Tuning an antibody against an AraC-type sugar-binding domain

The target is an AraC-type arabinose-binding/dimerisation domain-containing protein from an Alphaproteobacteria bacterium, and the binder is an antibody Fv. Every structure and outcome here is a computer prediction, untested by experiment.

Target sequence: MERAAFEARVREQGFDEIVERAMPANEVNAMHAHDFDAQILIVAGQMTMRREFGEHVFHTGEICEITAGTLHEERAGPLGATYVAGRRRRIMAAQ

Starting design: VH: EVQLQESGPSLVKPSQTLSLTCSVTGDSITRGFWSWIRKFPGNKLEYMGYIRGDGDTYYHPSLKSRISITRDTSKNQHYLQLSSVTTEDTATYYCANLQRDYWGEGTLVTVSA VL: DIVLTQSPATLSVTPGDSVSLSCRASQSVSDDLHWYQQKSHESPRLLIKYASTLESGIPSRFSGSGSGTDFTLSINSVETEDFGMYFCQQVKTSNGTFGGGTKLEIK

H: and L: mark the antibody's heavy and light chains, each numbered sequentially rather than by an antibody scheme. Residues without a prefix are the target's.

The starting design sits over the stretch from R50 to H56. F53 nestles among H:Y47, H:L98, L:H34, L:Q89 and L:V91, while E52 takes hydrogen bonds from H:Y47 and L:S94. Two salt bridges lie nearby, L:D32 with R51 and L:K92 with E65. Each round is compared with the reference, the best design so far, which begins as this one.

Round 1. The L:S94->E variant is compared with the reference, and its predicted binding is worse. This CDR-L3 serine hydrogen bonds to E52, whereas glutamate only brushes E52 and its neighbours. Replacing a hydrogen bond donor with a negative charge, beside another negative charge, is the likely problem.

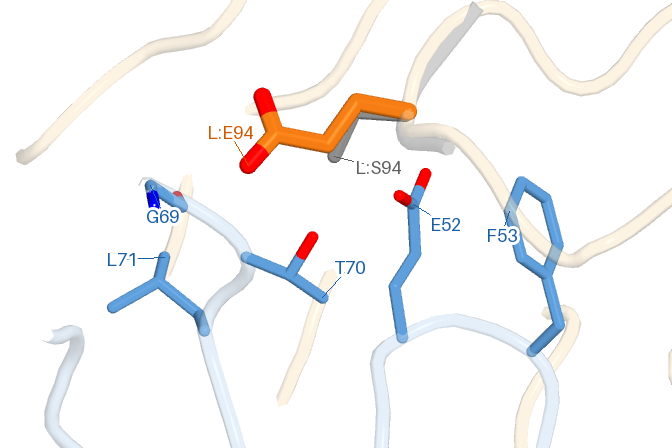
L:S94->E beside E52, F53 and L71, with the old side chain in gray, the new one in orange and target residues in blue. The close-ups each come from a single predicted structure, whose polar contacts are dashed; the discussion ignores those that don't recur across predictions.

Round 2. The L:Q89->E variant is predicted to bind far less avidly than the reference. The CDR-L3 glutamine rests against F53, and with glutamate the model finds no reliable pose. The two have nearly the same shape, so burying a charge beside the aromatic ring is probably to blame.

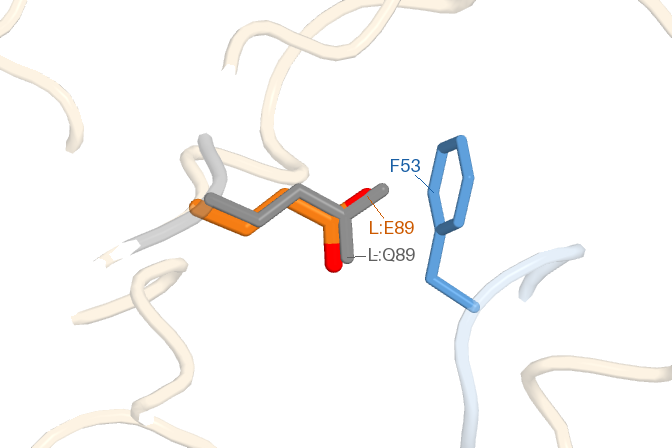
L:Q89->E next to F53.

Round 3. When L:D32->E is introduced in CDR-L1, predicted binding declines. The salt bridge with R51 survives and the backbone of L:K92 gains a hydrogen bond to R51, but L:Y50 loses its packing on G54. The longer side chain may nudge the fit out of place.

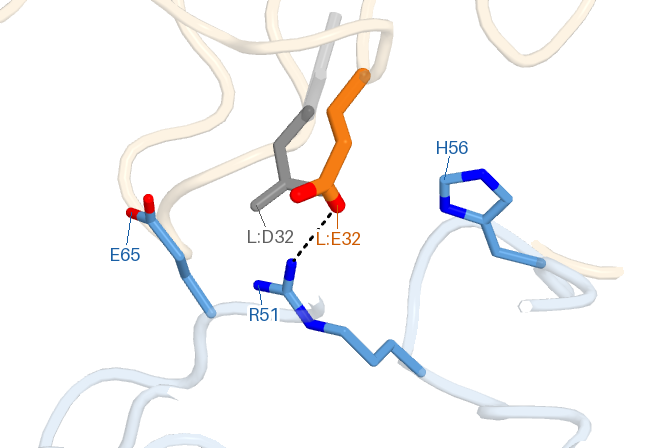
L:D32->E with R51, H56 and E65.

Round 4. Compared with the reference, the binder carrying L:T93->V shows essentially no change in predicted affinity. Threonine at this CDR-L3 position only grazes F53, and the similarly sized valine grazes F53 and T67. A new hydrogen bond from L:S30 to E65 brings no evident benefit.

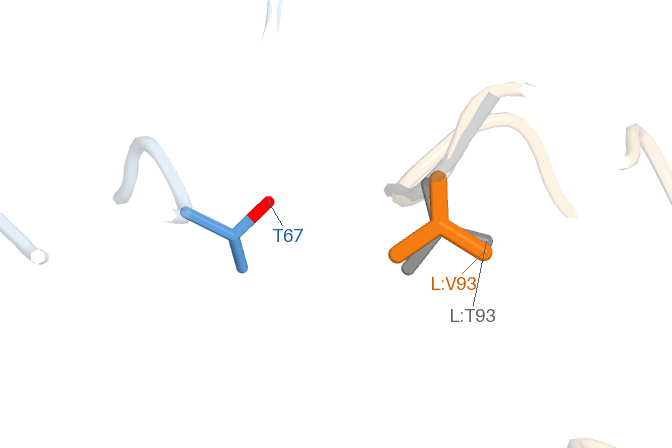
L:T93->V near T67.

Round 5. H:F33->Y and L:V91->P are tried together, and predicted binding is judged far worse. H:F33, in CDR-H1, lies against M31, E52 and L71, and L:V91, in CDR-L3, against F53. The variant has no dependable pose. The added hydroxyl could be crowded, or proline could distort the loop, but this round cannot separate the two.

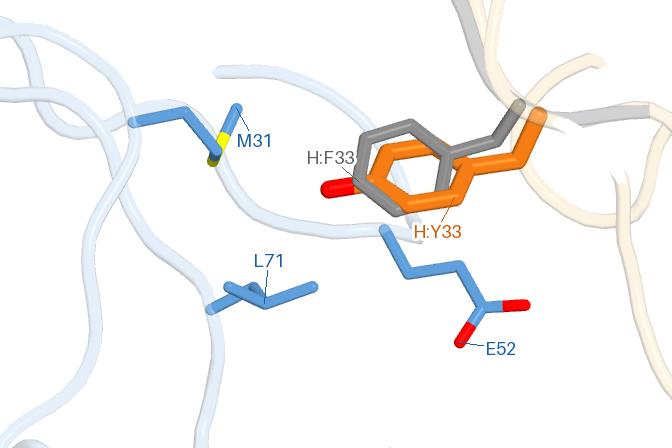
H:F33->Y among M31, E52 and L71.

Round 6. The L:S94->Y variant is expected to bind far less avidly than the reference. Where serine bonded to E52, tyrosine leaves the model unable to place the antibody convincingly. Tyrosine also has a hydroxyl, but its ring probably carries that group too far out for this spot.

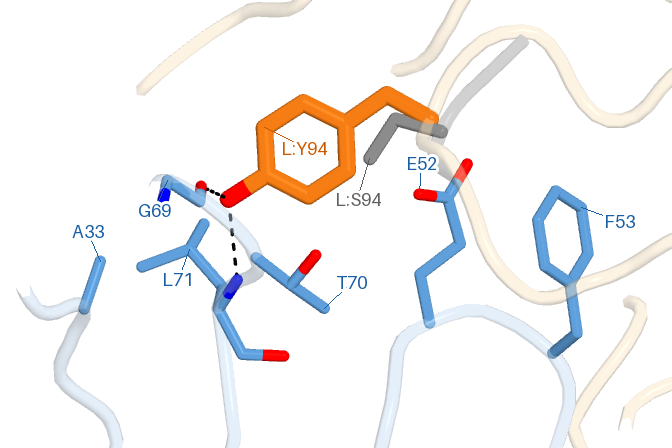
L:S94->Y with E52, F53, T70 and L71.

Round 7. When H:Y50->F and L:D32->L are introduced together, modelled binding declines sharply. The first removes a hydroxyl from a CDR-H2 ring that leans on E52, and the second removes the charge paired with R51. No trustworthy pose emerges, and either substitution could be responsible.

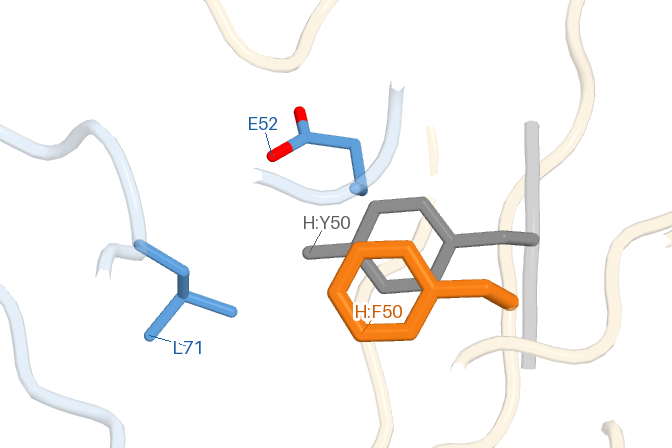
H:Y50->F beside E52 and L71.

Round 8. The binder carrying L:D32->A shows a large predicted loss of affinity, and its placement becomes uncertain. Alanine cannot form the salt bridge with R51 and is probably too short to offer another contact in exchange.

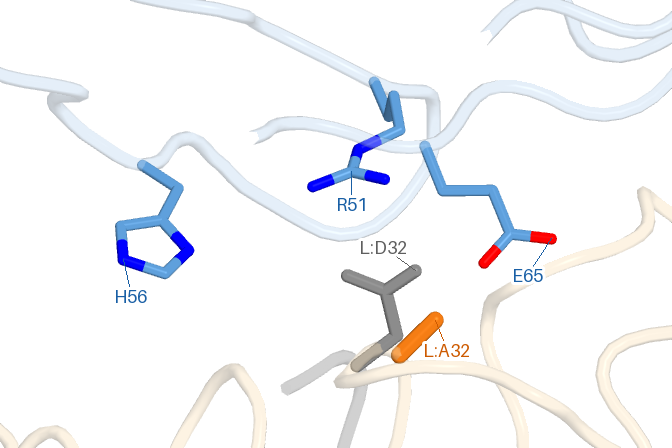
L:D32->A with R51, H56 and E65.

Round 9. The pair H:F33->M and L:Y50->Q is set against the reference, and its predicted binding is far worse. Two aromatic rings go at once: one against M31, E52 and L71, and one in CDR-L2 that covers G54, E55 and H56 and hydrogen bonds to the G54 backbone. The flexible replacements yield no convincing pose, and the pair alone cannot show which matters more.

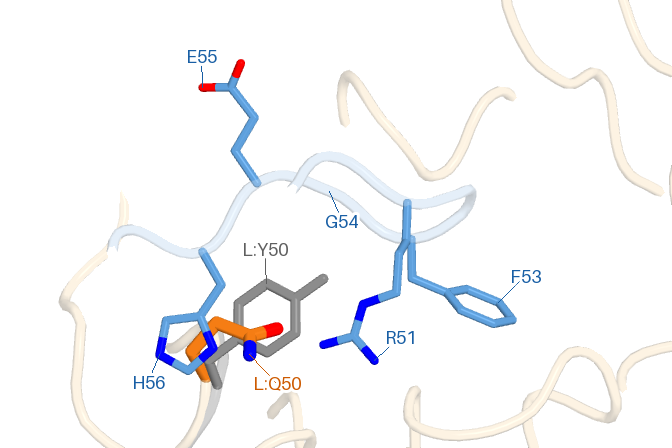
L:Y50->Q laid onto the earlier design's pose, near G54, E55 and H56.

Round 10. The H:F33->W variant is expected to bind about as well as the reference. Tryptophan keeps M31 and E52 and exchanges L71 for R51, while H:Q99 swaps its hydrogen bond to the R51 backbone for a backbone bond with E52. The trades appear to cancel, and the reference keeps phenylalanine.

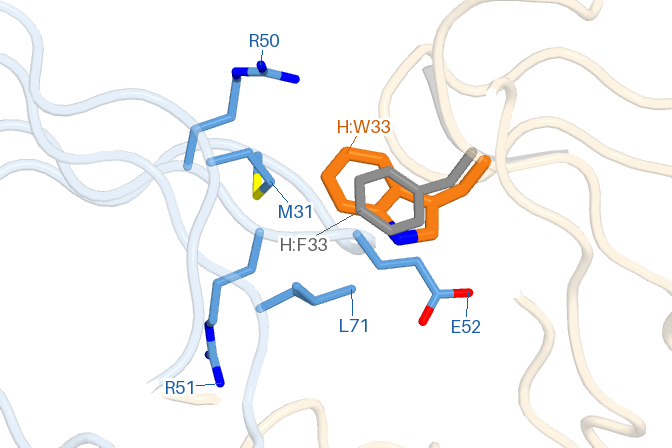
H:F33->W among M31, R51, E52 and L71.

Round 11. When L:Y50->Q is introduced alone, predicted binding declines. Glutamine hydrogen bonds to R51 and still touches H56, but gives up G54 and E55. The H:Y47 bond to E52 and the L:K92 salt bridge also go, and H:R100 ends up near the like-charged R50. A flat ring seems to suit this surface better. The drop is smaller than in round 9, suggesting that H:F33->M added to the harm there.

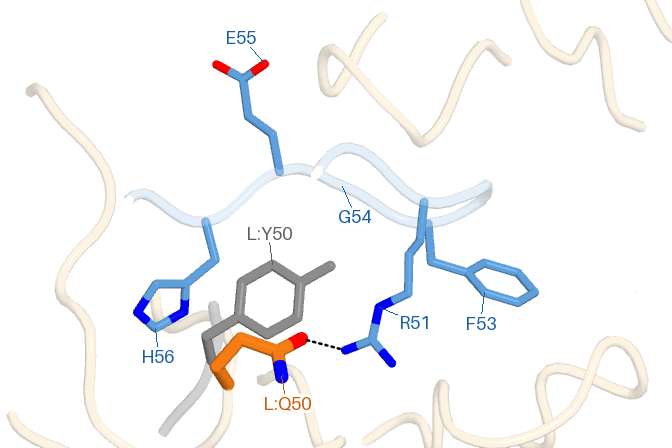
L:Y50->Q with R51, G54, E55 and H56.

Round 12. The binder carrying L:D32->Y shows a predicted gain in affinity and becomes the reference. Tyrosine abandons the R51 salt bridge, packs against H56 and E65, and hydrogen bonds to the E65 backbone. L:S30 and L:D31 gain hydrogen bonds to E65 and H56, while H:R52 shifts from L71 to M31 and L:Y50 loses its packing on G54. The salt bridge thus looks replaceable, given a side chain that supplies new contacts as alanine could not.

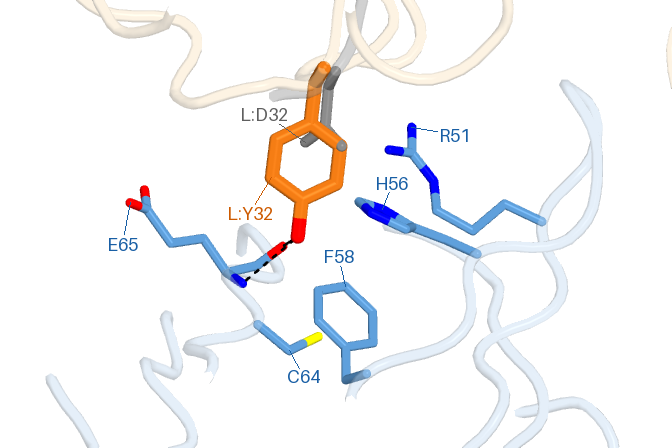
L:D32->Y with R51, H56, F58 and E65.

Round 13. The H:Q99->L variant is compared with the new reference, and its predicted binding is worse. This CDR-H3 glutamine hydrogen bonds to the R51 backbone and touches R51, E52 and G54. Leucine instead contacts R50 and G54 and makes a backbone-to-backbone bond with E52. Its modest surface may not repay the lost side-chain hydrogen bond.

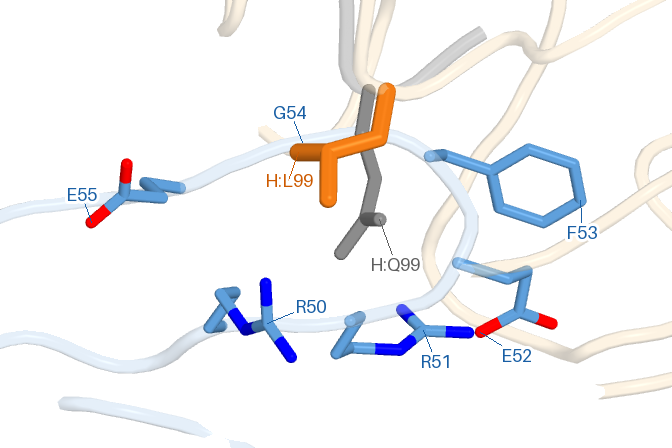
H:Q99->L along R50, R51, E52 and G54.

Round 14. The variant with H:Q99->F and L:T93->Y is predicted to bind more avidly than the reference, and both substitutions are carried forward. Phenylalanine makes the same contacts as leucine did and also reaches E55. Tyrosine settles on T67, where threonine only skimmed R51 and F53, and H:R52 regains L71. Broader packing plausibly explains the gain, though neither ring can be credited alone.

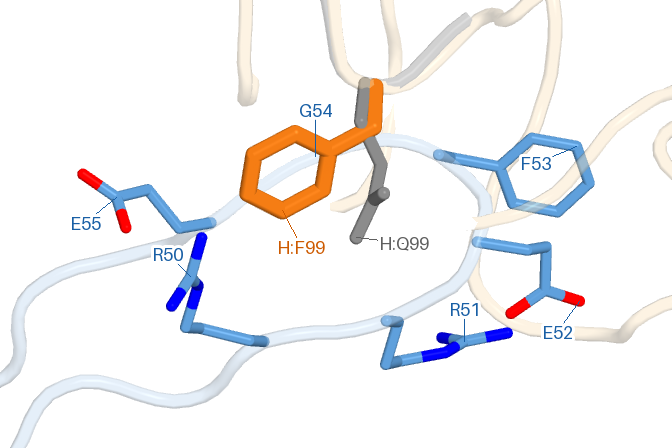
H:Q99->F along R50, E52, G54 and E55.

Round 15. When L:S94->E is introduced into this updated reference, predicted binding declines steeply. Serine still bonds to E52 in the reference, and the glutamate variant has no reliable pose. The intervening substitutions apparently do nothing to make a second acid welcome here.

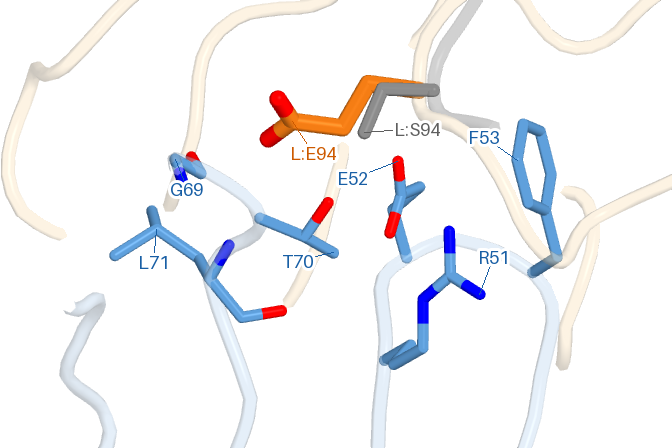
L:S94->E laid onto the earlier design's pose, near E52, F53 and L71.

Round 16. The binder carrying H:D56->S shows a gain in computed affinity and becomes the reference. The CDR-H2 aspartate has no consistent contact with the target, serine only brushes L71, and H:R52 loses its packing there. These contacts do not explain the gain. Removing a negative charge from the same side of the interface as E52 might help.

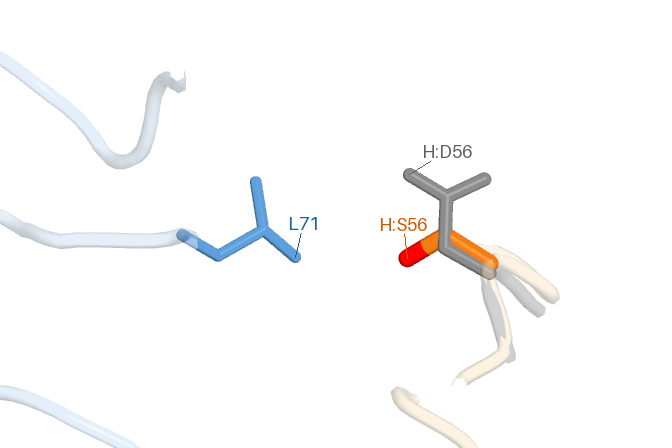
H:D56->S near L71.

Round 17. The H:R52->I variant is set against the reference, and its predicted binding is far worse. This CDR-H2 arginine lies against M31, whereas isoleucine touches L71. L:H34 also trades its packing on F53 for a hydrogen bond to that residue's backbone. Arginine's reach or charge may matter, although the contact changes look small for so large a drop.

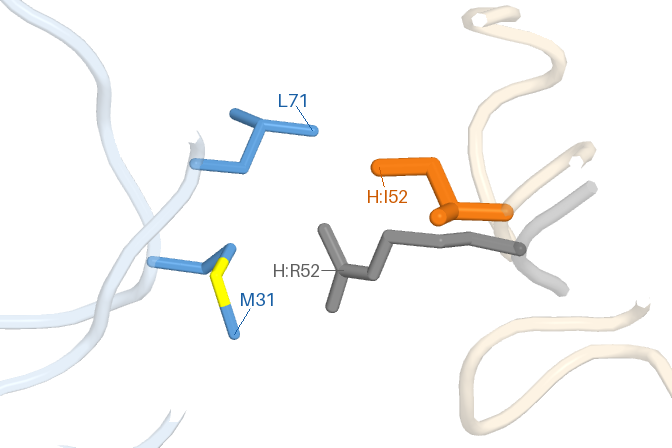
H:R52->I with M31 and L71.

Round 18. The L:S94->G variant is expected to bind far less avidly than the reference. Glycine loses the hydrogen bond to E52 and only grazes R51, E52 and F53, and it may also loosen the loop. With larger and smaller replacements both faring badly, serine's short reach to E52 looks important.

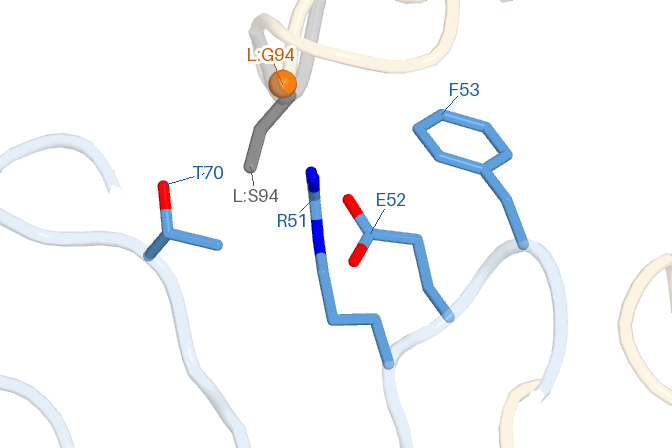
L:S94->G with R51, E52, F53 and T70.

The best design overall is the one from round 16, carrying L:D32->Y, L:T93->Y, H:Q99->F and H:D56->S. It is predicted to bind far better than the starting design, and its interface is modelled with confidence.

Final design: VH: EVQLQESGPSLVKPSQTLSLTCSVTGDSITRGFWSWIRKFPGNKLEYMGYIRGDGSTYYHPSLKSRISITRDTSKNQHYLQLSSVTTEDTATYYCANLFRDYWGEGTLVTVSA VL: DIVLTQSPATLSVTPGDSVSLSCRASQSVSDYLHWYQQKSHESPRLLIKYASTLESGIPSRFSGSGSGTDFTLSINSVETEDFGMYFCQQVKYSNGTFGGGTKLEIK

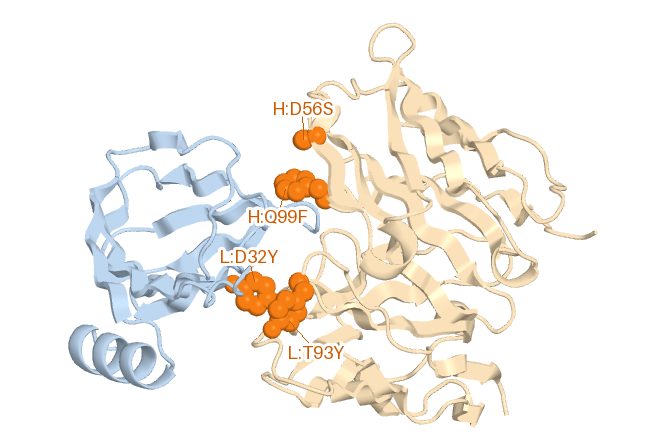
The whole final complex, with the target in pale blue, the binder in pale orange and the side chains that differ from the start as orange spheres.

What does this target want from a binder? The predictions favor a firm hold on the loop residues E52 and F53. That means an uncharged pocket for F53, built from H:Y47, H:L98, L:H34, L:Q89 and L:V91, and a small hydrogen bond donor for E52, the serine at L:94.

Around that core they favor aromatic rings: phenylalanine or tryptophan at H:33 against M31 and E52, tyrosine at L:50 over E55 and H56, and tyrosine at L:32 reaching the E65 backbone. Phenylalanine at H:99, across R50, G54 and E55, and tyrosine at L:93, on T67, are supported as a pair. Arginine is preferred to isoleucine at H:52 and serine to aspartate at H:56, and the final model retains the salt bridge from L:K92 to E65.

The predictions argue against acids at L:89 or L:94, against either bulk or a missing side chain at L:94, and against giving up a polar contact at L:32 or H:99 for a side chain that offers little packing in return.